# Side-chain swaps in a minibinder against a Nocardioides acetyltransferase

The target was a GNAT family N-acetyltransferase from Nocardioides, possibly a single domain of the full protein, and the binder was a 77-residue minibinder.

Target sequence: MSGARRGVRRSSATMGVMHDFHVVDPSSPPARWAMEQYFSEIGQAFGFEAGSALDDAVQAYAPPRGLFVLAGPDDEPVACGAVQFLDRDRGEIKRMWVAPWARGRGLAAALLAYLEGLIRESGRGQSLLDTNSSLTVAVSLYESRGYHRVEDYNGNADADVWFAKDLD

Starting binder sequence: DDDDDDDDDDDDERRRRIRKEIEEALKNMSVFMKAHLKYIKELAKDGPEEEVKEAMEMFEVVSRIQLRQIKRLIKKL

Predicted starting complex, target first:
């Protein structure tokens, strides 16, 4: 006896549309808003000030130094992330944020894969990131997606764990 | 034979959203191209040759990524 009257499964193409990531101007209002959300959450957790750090971060994620990414329509962003190109071999993933109302849907994993794709597309073979070990959900995500712990590569005083992944 | 009238309205709204996304993607691409070319011009004045070369390579990569995004959106129409 089946009770699944409205159990409509979505196709993979429909799931792809729900996770549309796109590169945007990091100085644009929707990008700045998303990065403000990121700094607000991290700043409350770790005591960062978002002021001048926000302006400096926006410059770091403009071509050719980096790329900035949003998910969702620009008037309703639900996630952001960035890549900074460290050298010819390495890209660093930074500023990953998923809106609280969009969490629990695999969006963070999809964003991570998209950002890795940008690094790969740029001809770089290694993806790097740092975080704080107290962010246990983020750490679990990175480890489950093939990242391994490495030594401090960037001197970021706000991080206590560093990760790397070799890209195919 | 004509029981899809509500579907036509939903399909029109879907297409309108996609056209808006294409317009935004084109605007972003134009902004990136202008900023990127301005950066390359400044480097070309007296910047290191290696940095000019890297900036040109990245211009090609970013353009390819943005064109792929736009092409994917057009296919959804």
């Amino acid at each position: 006896m089946s009770g699944a009257r409205r159990g409509v499964r979505r196709s993979s193409a429909t799931m792809g549309v729900m996770h549309d990531f796109h590169v945007v101007d990091p100085s644009s209002p929707p990008a700045r808003w998303a990065m403000e959300q990121y700094f607000s959450e991290i700043g409350q957790a770790f005591g960062f000030e978002a002021g001048s750090a926000l302006d400096d971060a926006v410059q770091a994620y403009a071509p050719p130094r980096g790329l900035f990414v949003l998910a969702g329509p620009d008037d309703e962003p639900v996630a952001c992330g960035a890549v900074q190109f460290l050298d010819r071999d390495r890209g660093e993933i930074k500023r990953m944020w998923v809106a609280p109302w969009a969490r629990g849907r695999g969006l963070a994993a999809a964003l991570l894969a998209y950002l890795e794709g940008l690094i790969r597309e740029s001809g770089r073979g290694q993806s790097l990131l740092d975080t704080n070990s107290s962010l246990t959900v983020a750490v679990s995500l990175y480890e489950s997606r093939g990242y391994h712990r490495v030594e401090d590569y960037n001197g970021n005083a706000d991080a206590d764990v560093w990760f790397a992944k070799d890209l195919d | 034979d004509d029981d899809d009238d509500d579907d036509d309205d939903d399909d029109d709204e879907r297409r309108r959203r996609i056209r808006k996304e294409i317009e935004e993607a084109l605007k972003n691409m134009s902004v990136f191209m202008k900023a990127h070319l301005k950066y390359i011009k400044e480097l070309a004045k007296d910047g290191p040759e290696e940095e000019v070369k890297e900036a040109m390579e990245m211009f090609e990569v970013v353009s390819r990524i943005q064109l792929r995004q736009i092409k994917r959106l057009i296919k959804k129409l």

The site combined the target's strand from Phe21 to Val23 and the loop following it, a loop bearing Pro63 and Pro64, and a helix bearing Leu118, Glu121 and Ser122. Target Leu67 and Phe85 added nonpolar surface, while Asp20, Asp74 and Arg88 contributed charges. The binder met this site with two helices. Helix 1 lay against the loops, and helix 2 extended from target Arg88 past the target helix to Asp20.

Each candidate carried one swap in the binder, made on the best design so far and compared with it. However plausible they seem, the structures and binding effects described here were computed, and none was measured.

## p.His36Thr

Binder His36, in helix 1, rested against target Pro63 and Pro64 before it was swapped for threonine. The candidate underperformed in silico, and the starting design was retained. The altered binder could not be placed reliably on the target, so its contacts were unknown. A short, branched side chain may have been unable to cover the prolines as the flat imidazole ring had.

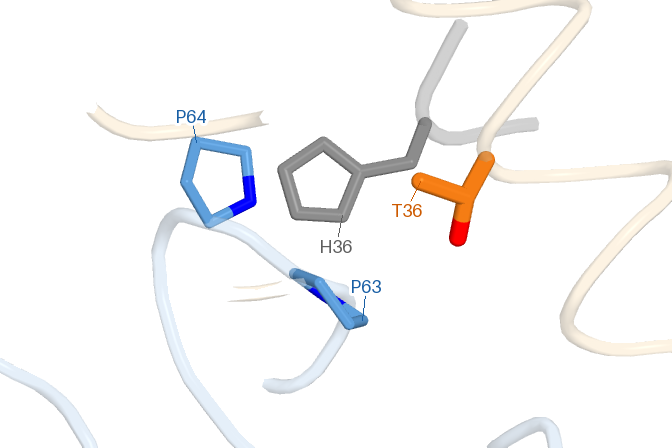
The p.His36Thr swap, with the old side chain in gray, the new one in orange, and target Pro63 and Pro64 in blue. Only one of the repeated predictions is pictured each time, with dashes for its possible hydrogen bonds; a bond that most other predictions lack is treated as absent in the text.

## p.Glu24Asn

In helix 1, binder Glu24 held its negative charge near that of target Asp74. Its replacement by asparagine was predicted to stabilize the complex, and this candidate became the best design so far.

Asn24 formed a hydrogen bond to Asp74, which suggested that a repulsion had given way to a favorable polar contact. Elsewhere, binder Asn28 gained a hydrogen bond to the backbone of target Asp25, binder Met58 met target Ser122, and binder Glu21 no longer lay near the like charge of target Asp20. Packing was lost between binder Val31 and target Asp25, and between binder His36 and target Pro63.

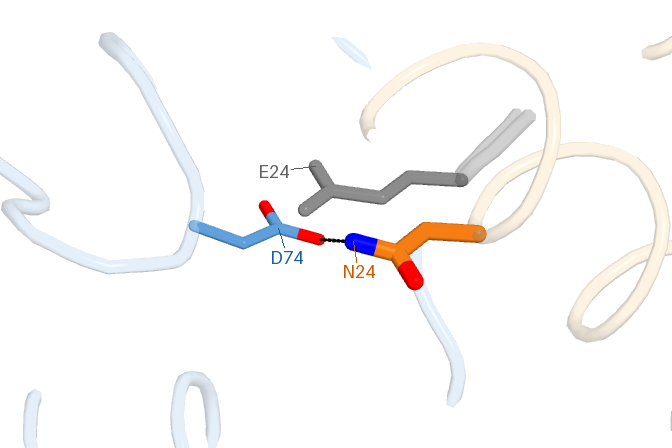
The p.Glu24Asn swap beside target Asp74.

## p.Val62Ser

Serine replaced binder Val62, a helix 2 residue seated against target Pro63 and Leu67. The result was a poorer predicted binder and was set aside. Ser62 still touched Pro63 but no longer reached Leu67. A small hydroxyl-bearing side chain probably suited this nonpolar patch less well, and new packing of binder His36 on target Pro63 and binder Ile65 on target Val23 apparently did not compensate.

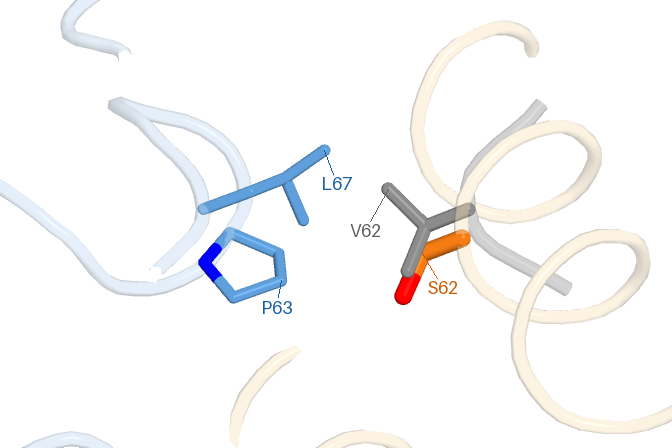
The p.Val62Ser swap with target Pro63 and Leu67.

## p.Asn24Gln

Binder Asn24, hydrogen-bonded to target Asp74, was lengthened by a methylene group to glutamine. This swap was predicted to destabilize the complex, so asparagine stayed. Gln24 only grazed Asp74. The hydrogen bond from binder Asn28 to the backbone of target Asp25 also disappeared, as did the contact of binder Met58 with target Ser122. Since both side chains end in an amide, length was the likely difficulty.

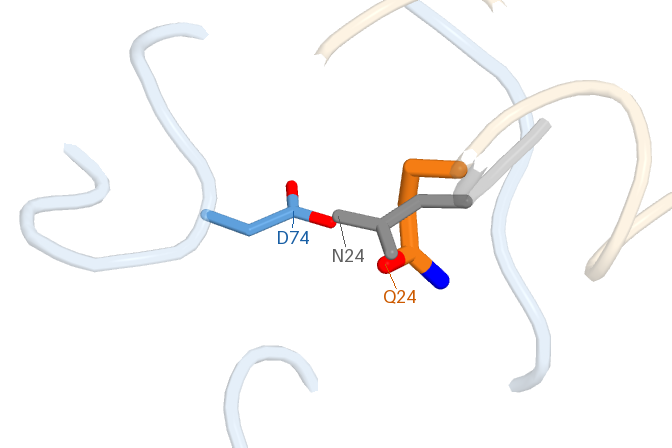
The p.Asn24Gln swap next to target Asp74.

## p.Glu54Met

Binder Glu54, in helix 2, lay against target Arg88 and formed salt bridges with both it and target Arg124. With methionine in its place, the candidate underperformed in silico and was not carried forward.

Met54 found no lasting partner on the target. Binder Arg64 gained a hydrogen bond to the backbone of target Glu121, but binder Asn28 lost its bond to target Asp25, and binder Met58 left target Ser122. The simplest reading was that a neutral side chain could not replace a carboxylate facing these arginines.

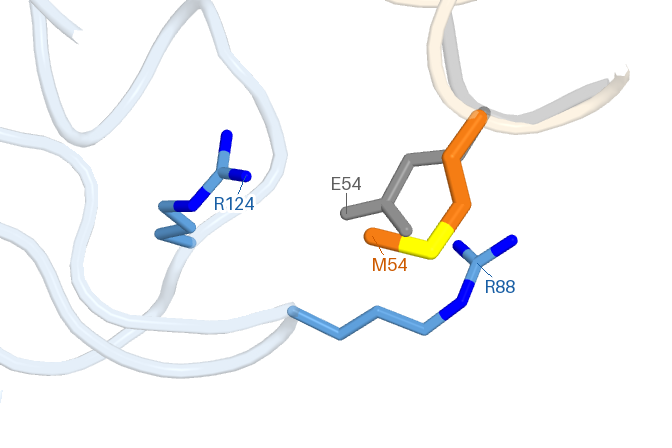
The p.Glu54Met swap with target Arg88 and Arg124.

## p.Asn28His

Histidine was introduced in helix 1 for binder Asn28, which touched target Val24 and hydrogen-bonded to the backbone of target Asp25. The candidate was a better predicted binder and took over as the best design so far.

His28 preserved both interactions, packed against Asp25 and added a hydrogen bond to target Asp74, against which binder Asn24 now also packed. The imidazole offers a broad face as well as polar nitrogens, and it probably helped by linking separate loops of the target.

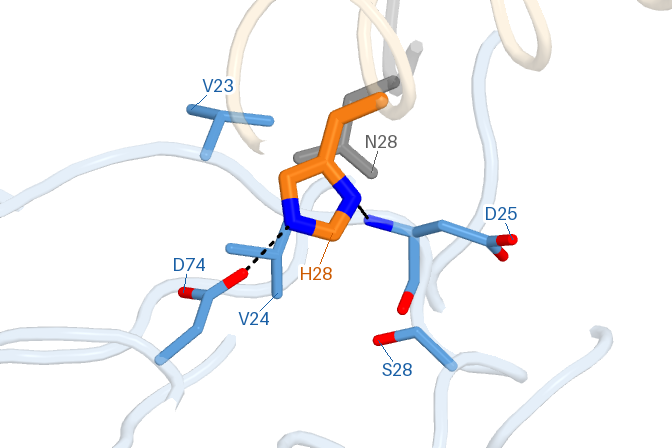
The p.Asn28His swap among target Val23, Val24, Asp25, Ser28 and Asp74.

## p.Arg17Asn

Binder Arg17, in helix 1, made only glancing contact with target Arg10. Swapping it for asparagine was predicted to destabilize the complex greatly, and arginine was kept.

Asn17 had no persistent target contact, and the binder shifted on the site. New packing joined binder His28, Glu54 and Met58 to target His22, Pro64 and Pro63, respectively. Meanwhile, binder Asn24 and Phe32 lost their packing on target Asp74 and Val24, and His28 lost its hydrogen bond to the backbone of target Asp25. The rearrangement may have caused the decline, but the marginal contact of Arg17 did not explain why it occurred.

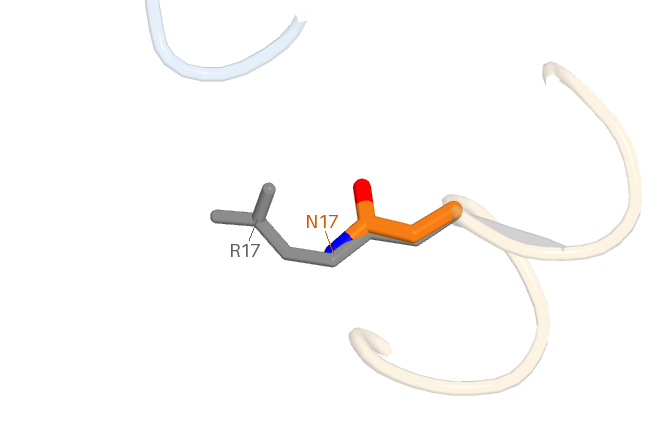
The p.Arg17Asn swap, with the old binder overlaid on the new pose and no target residue near enough to draw.

## p.Asp1Ser

Serine replaced Asp1, which began the binder's acidic N-terminal loop and made no regular contact with the target. Predicted binding was essentially unchanged, and the swap was not adopted. Ser1 was likewise unengaged, as expected of a position outside the interface.

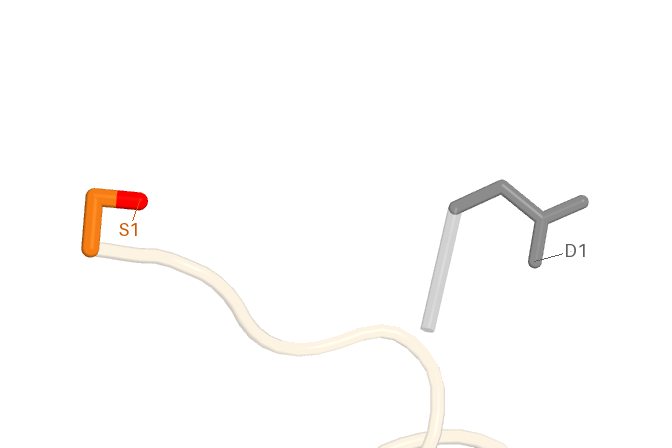
The p.Asp1Ser swap, with the old binder superposed on the new pose and no target residue within drawing range.

## p.Asp2Gly

Binder Asp2, in the same loop and also without a settled target partner, was changed to glycine. The candidate performed about as well in silico as the best design so far, which remained in place. Gly2 formed no lasting contact either, so the lost charge and added flexibility seemed to matter little here.

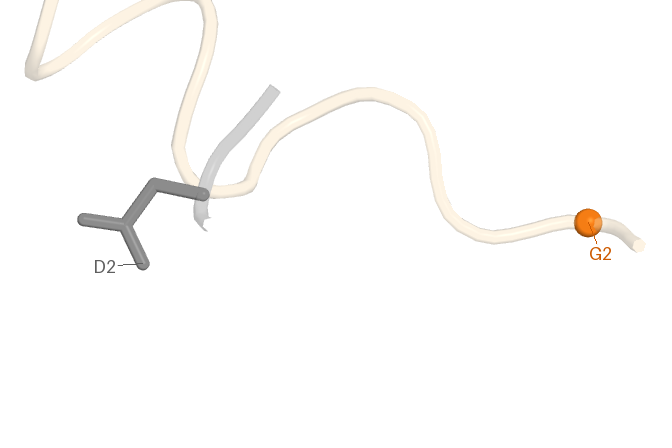
The p.Asp2Gly swap, with the old binder laid over the new pose and no target residue close enough to show.

## p.Asn24Phe

Binder Asn24, by now packed against target Asp74, was exchanged for phenylalanine. This produced a far poorer predicted binder, which was discarded.

Phe24 still lay against Asp74, but the binder moved. Binder Glu21 came back near the like charge of target Asp20, and binder Gln69 gained a hydrogen bond to the backbone of target Phe21. A bulky nonpolar ring was probably a poor neighbor for a carboxylate. Taken with glutamate and glutamine, it suggested that position 24 favored a short, neutral, polar side chain.

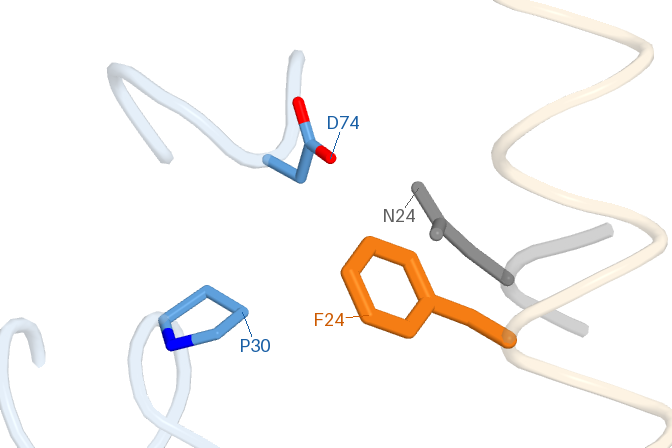
The p.Asn24Phe swap with target Pro30 and Asp74.

## p.Gln69Val

In helix 2, binder Gln69 leaned on target His22 and hydrogen-bonded to the backbone of target Val23. The candidate with valine here underperformed by a wide margin in silico, and glutamine was retained. No dependable arrangement of the complex emerged, leaving no new contacts to interpret. Valine may have been too short to reach the target strand, and its branching near the backbone is also less favorable in a helix.

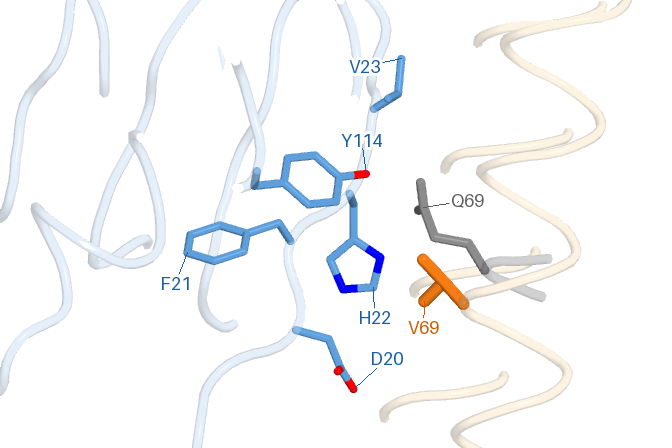
The p.Gln69Val swap with target Asp20, Phe21, His22, Val23 and Tyr114.

## p.Phe32Met

Binder Phe32, in helix 1, contacted target Val23, Val24, Asp25, Pro26 and Pro63. Swapping it for methionine was predicted to stabilize the complex substantially, making this candidate the best design so far.

Met32 kept all of these neighbors except Pro26, and binder Ile65 gained packing on target Val23. A flexible thioether chain may have fitted the surface more comfortably than a rigid ring, allowing helix 2 to settle against the strand. The contacts alone did not account for the size of the gain.

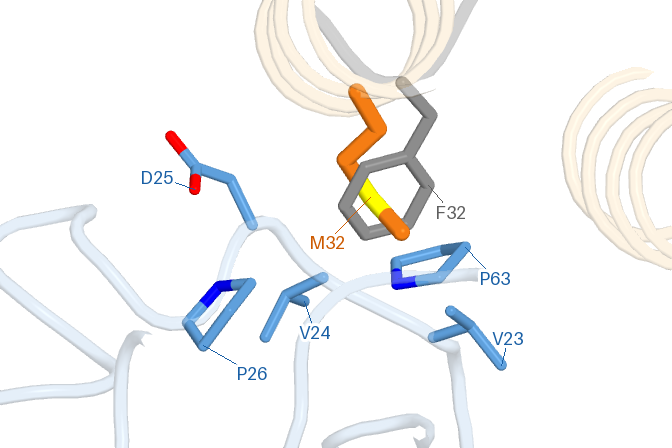
The p.Phe32Met swap among target Val23, Val24, Asp25, Pro26 and Pro63.

## p.Arg68Gln

Glutamine replaced binder Arg68, a helix 2 residue that formed a salt bridge with target Glu121. The swap was predicted to leave the stability of the complex about the same and was not kept. Gln68 had no consistent target contact, and binder Ile65 lost its packing on target Val23 and Glu121. The salt bridge thus appeared dispensable, perhaps because binder Arg64 also paired with Glu121.

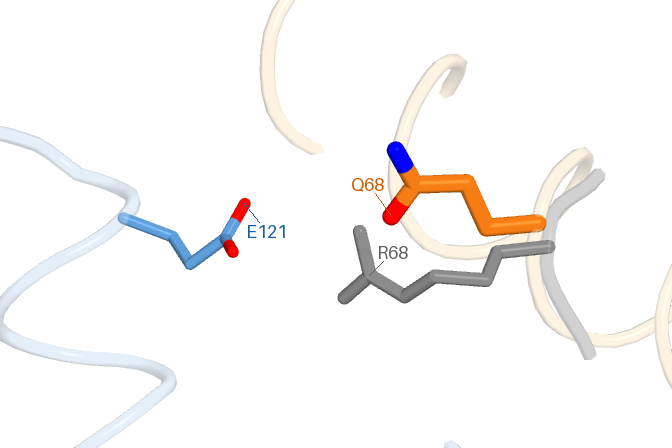
The p.Arg68Gln swap beside target Glu121.

## p.Gln69Lys

Binder Gln69, which now touched target His22 and Val23 and still hydrogen-bonded to the Val23 backbone, was swapped for lysine. The candidate was a comparable predicted binder, and the best design so far stood.

Lys69 stayed against His22 but lost the interactions with Val23. Binder Ile65 also parted from Val23, and the salt bridge between binder Glu54 and target Arg88 was absent. The backbone hydrogen bond therefore seemed inessential. A long side chain able to reach His22 could explain why lysine was tolerated and valine was not, although valine had been tested before p.Phe32Met was adopted.

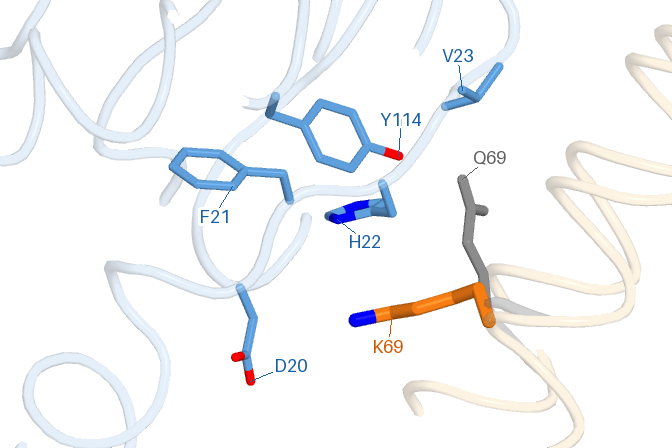
The p.Gln69Lys swap with target Asp20, Phe21, His22, Val23 and Tyr114.

## p.Lys71Arg

Binder Lys71, in helix 2, had no sustained contact with the target and was changed to arginine. The candidate neither outperformed nor underperformed appreciably in silico, so lysine remained. Arg71 did not engage the target either, and exchanging one positive side chain for another presumably left the interface undisturbed.

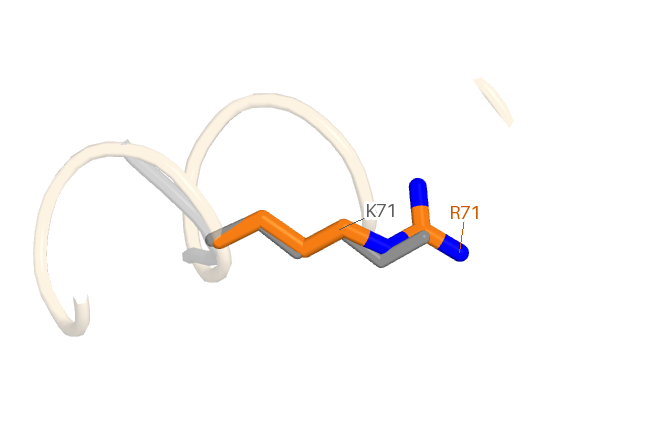
The p.Lys71Arg swap, with no target residue near enough to appear.

## The design combining p.Glu24Asn, p.Asn28His and p.Phe32Met

The best design overall carried these three swaps, all in helix 1. It was a far better predicted binder than the starting design, and its interface was modelled with confidence.

Final binder sequence: DDDDDDDDDDDDERRRRIRKEIENALKHMSVMMKAHLKYIKELAKDGPEEEVKEAMEMFEVVSRIQLRQIKRLIKKL

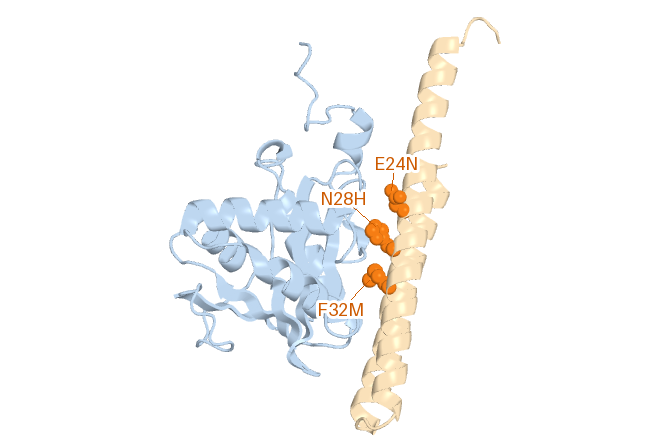
The whole final complex, with the target in pale blue, the binder in pale orange, and the side chains introduced by p.Glu24Asn, p.Asn28His and p.Phe32Met as orange spheres.

In helix 1, the predictions favored a short neutral amide at position 24 beside target Asp74, a histidine at 28 spanning target Asp25 and Asp74, and a flexible nonpolar methionine at 32 against target Val23 and Pro63. They also preferred histidine to threonine at 36, over the target's prolines. In helix 2, they favored an acid at 54 facing target Arg88, a nonpolar side chain at 62 reaching target Leu67, and a long polar one at 69 against target His22. Binder Met58 and Ile65 supplied further nonpolar packing in the modelled complex, but neither was varied.

The swaps at binder positions 1, 2, 68 and 71 made little predicted difference. The predictions argued against an acidic, longer or aromatic side chain at 24, a small polar one at 62 and a short branched one at 36 or 69. They also favored keeping the charge at 54 and leaving Arg17 in place, despite its slight contact with the target.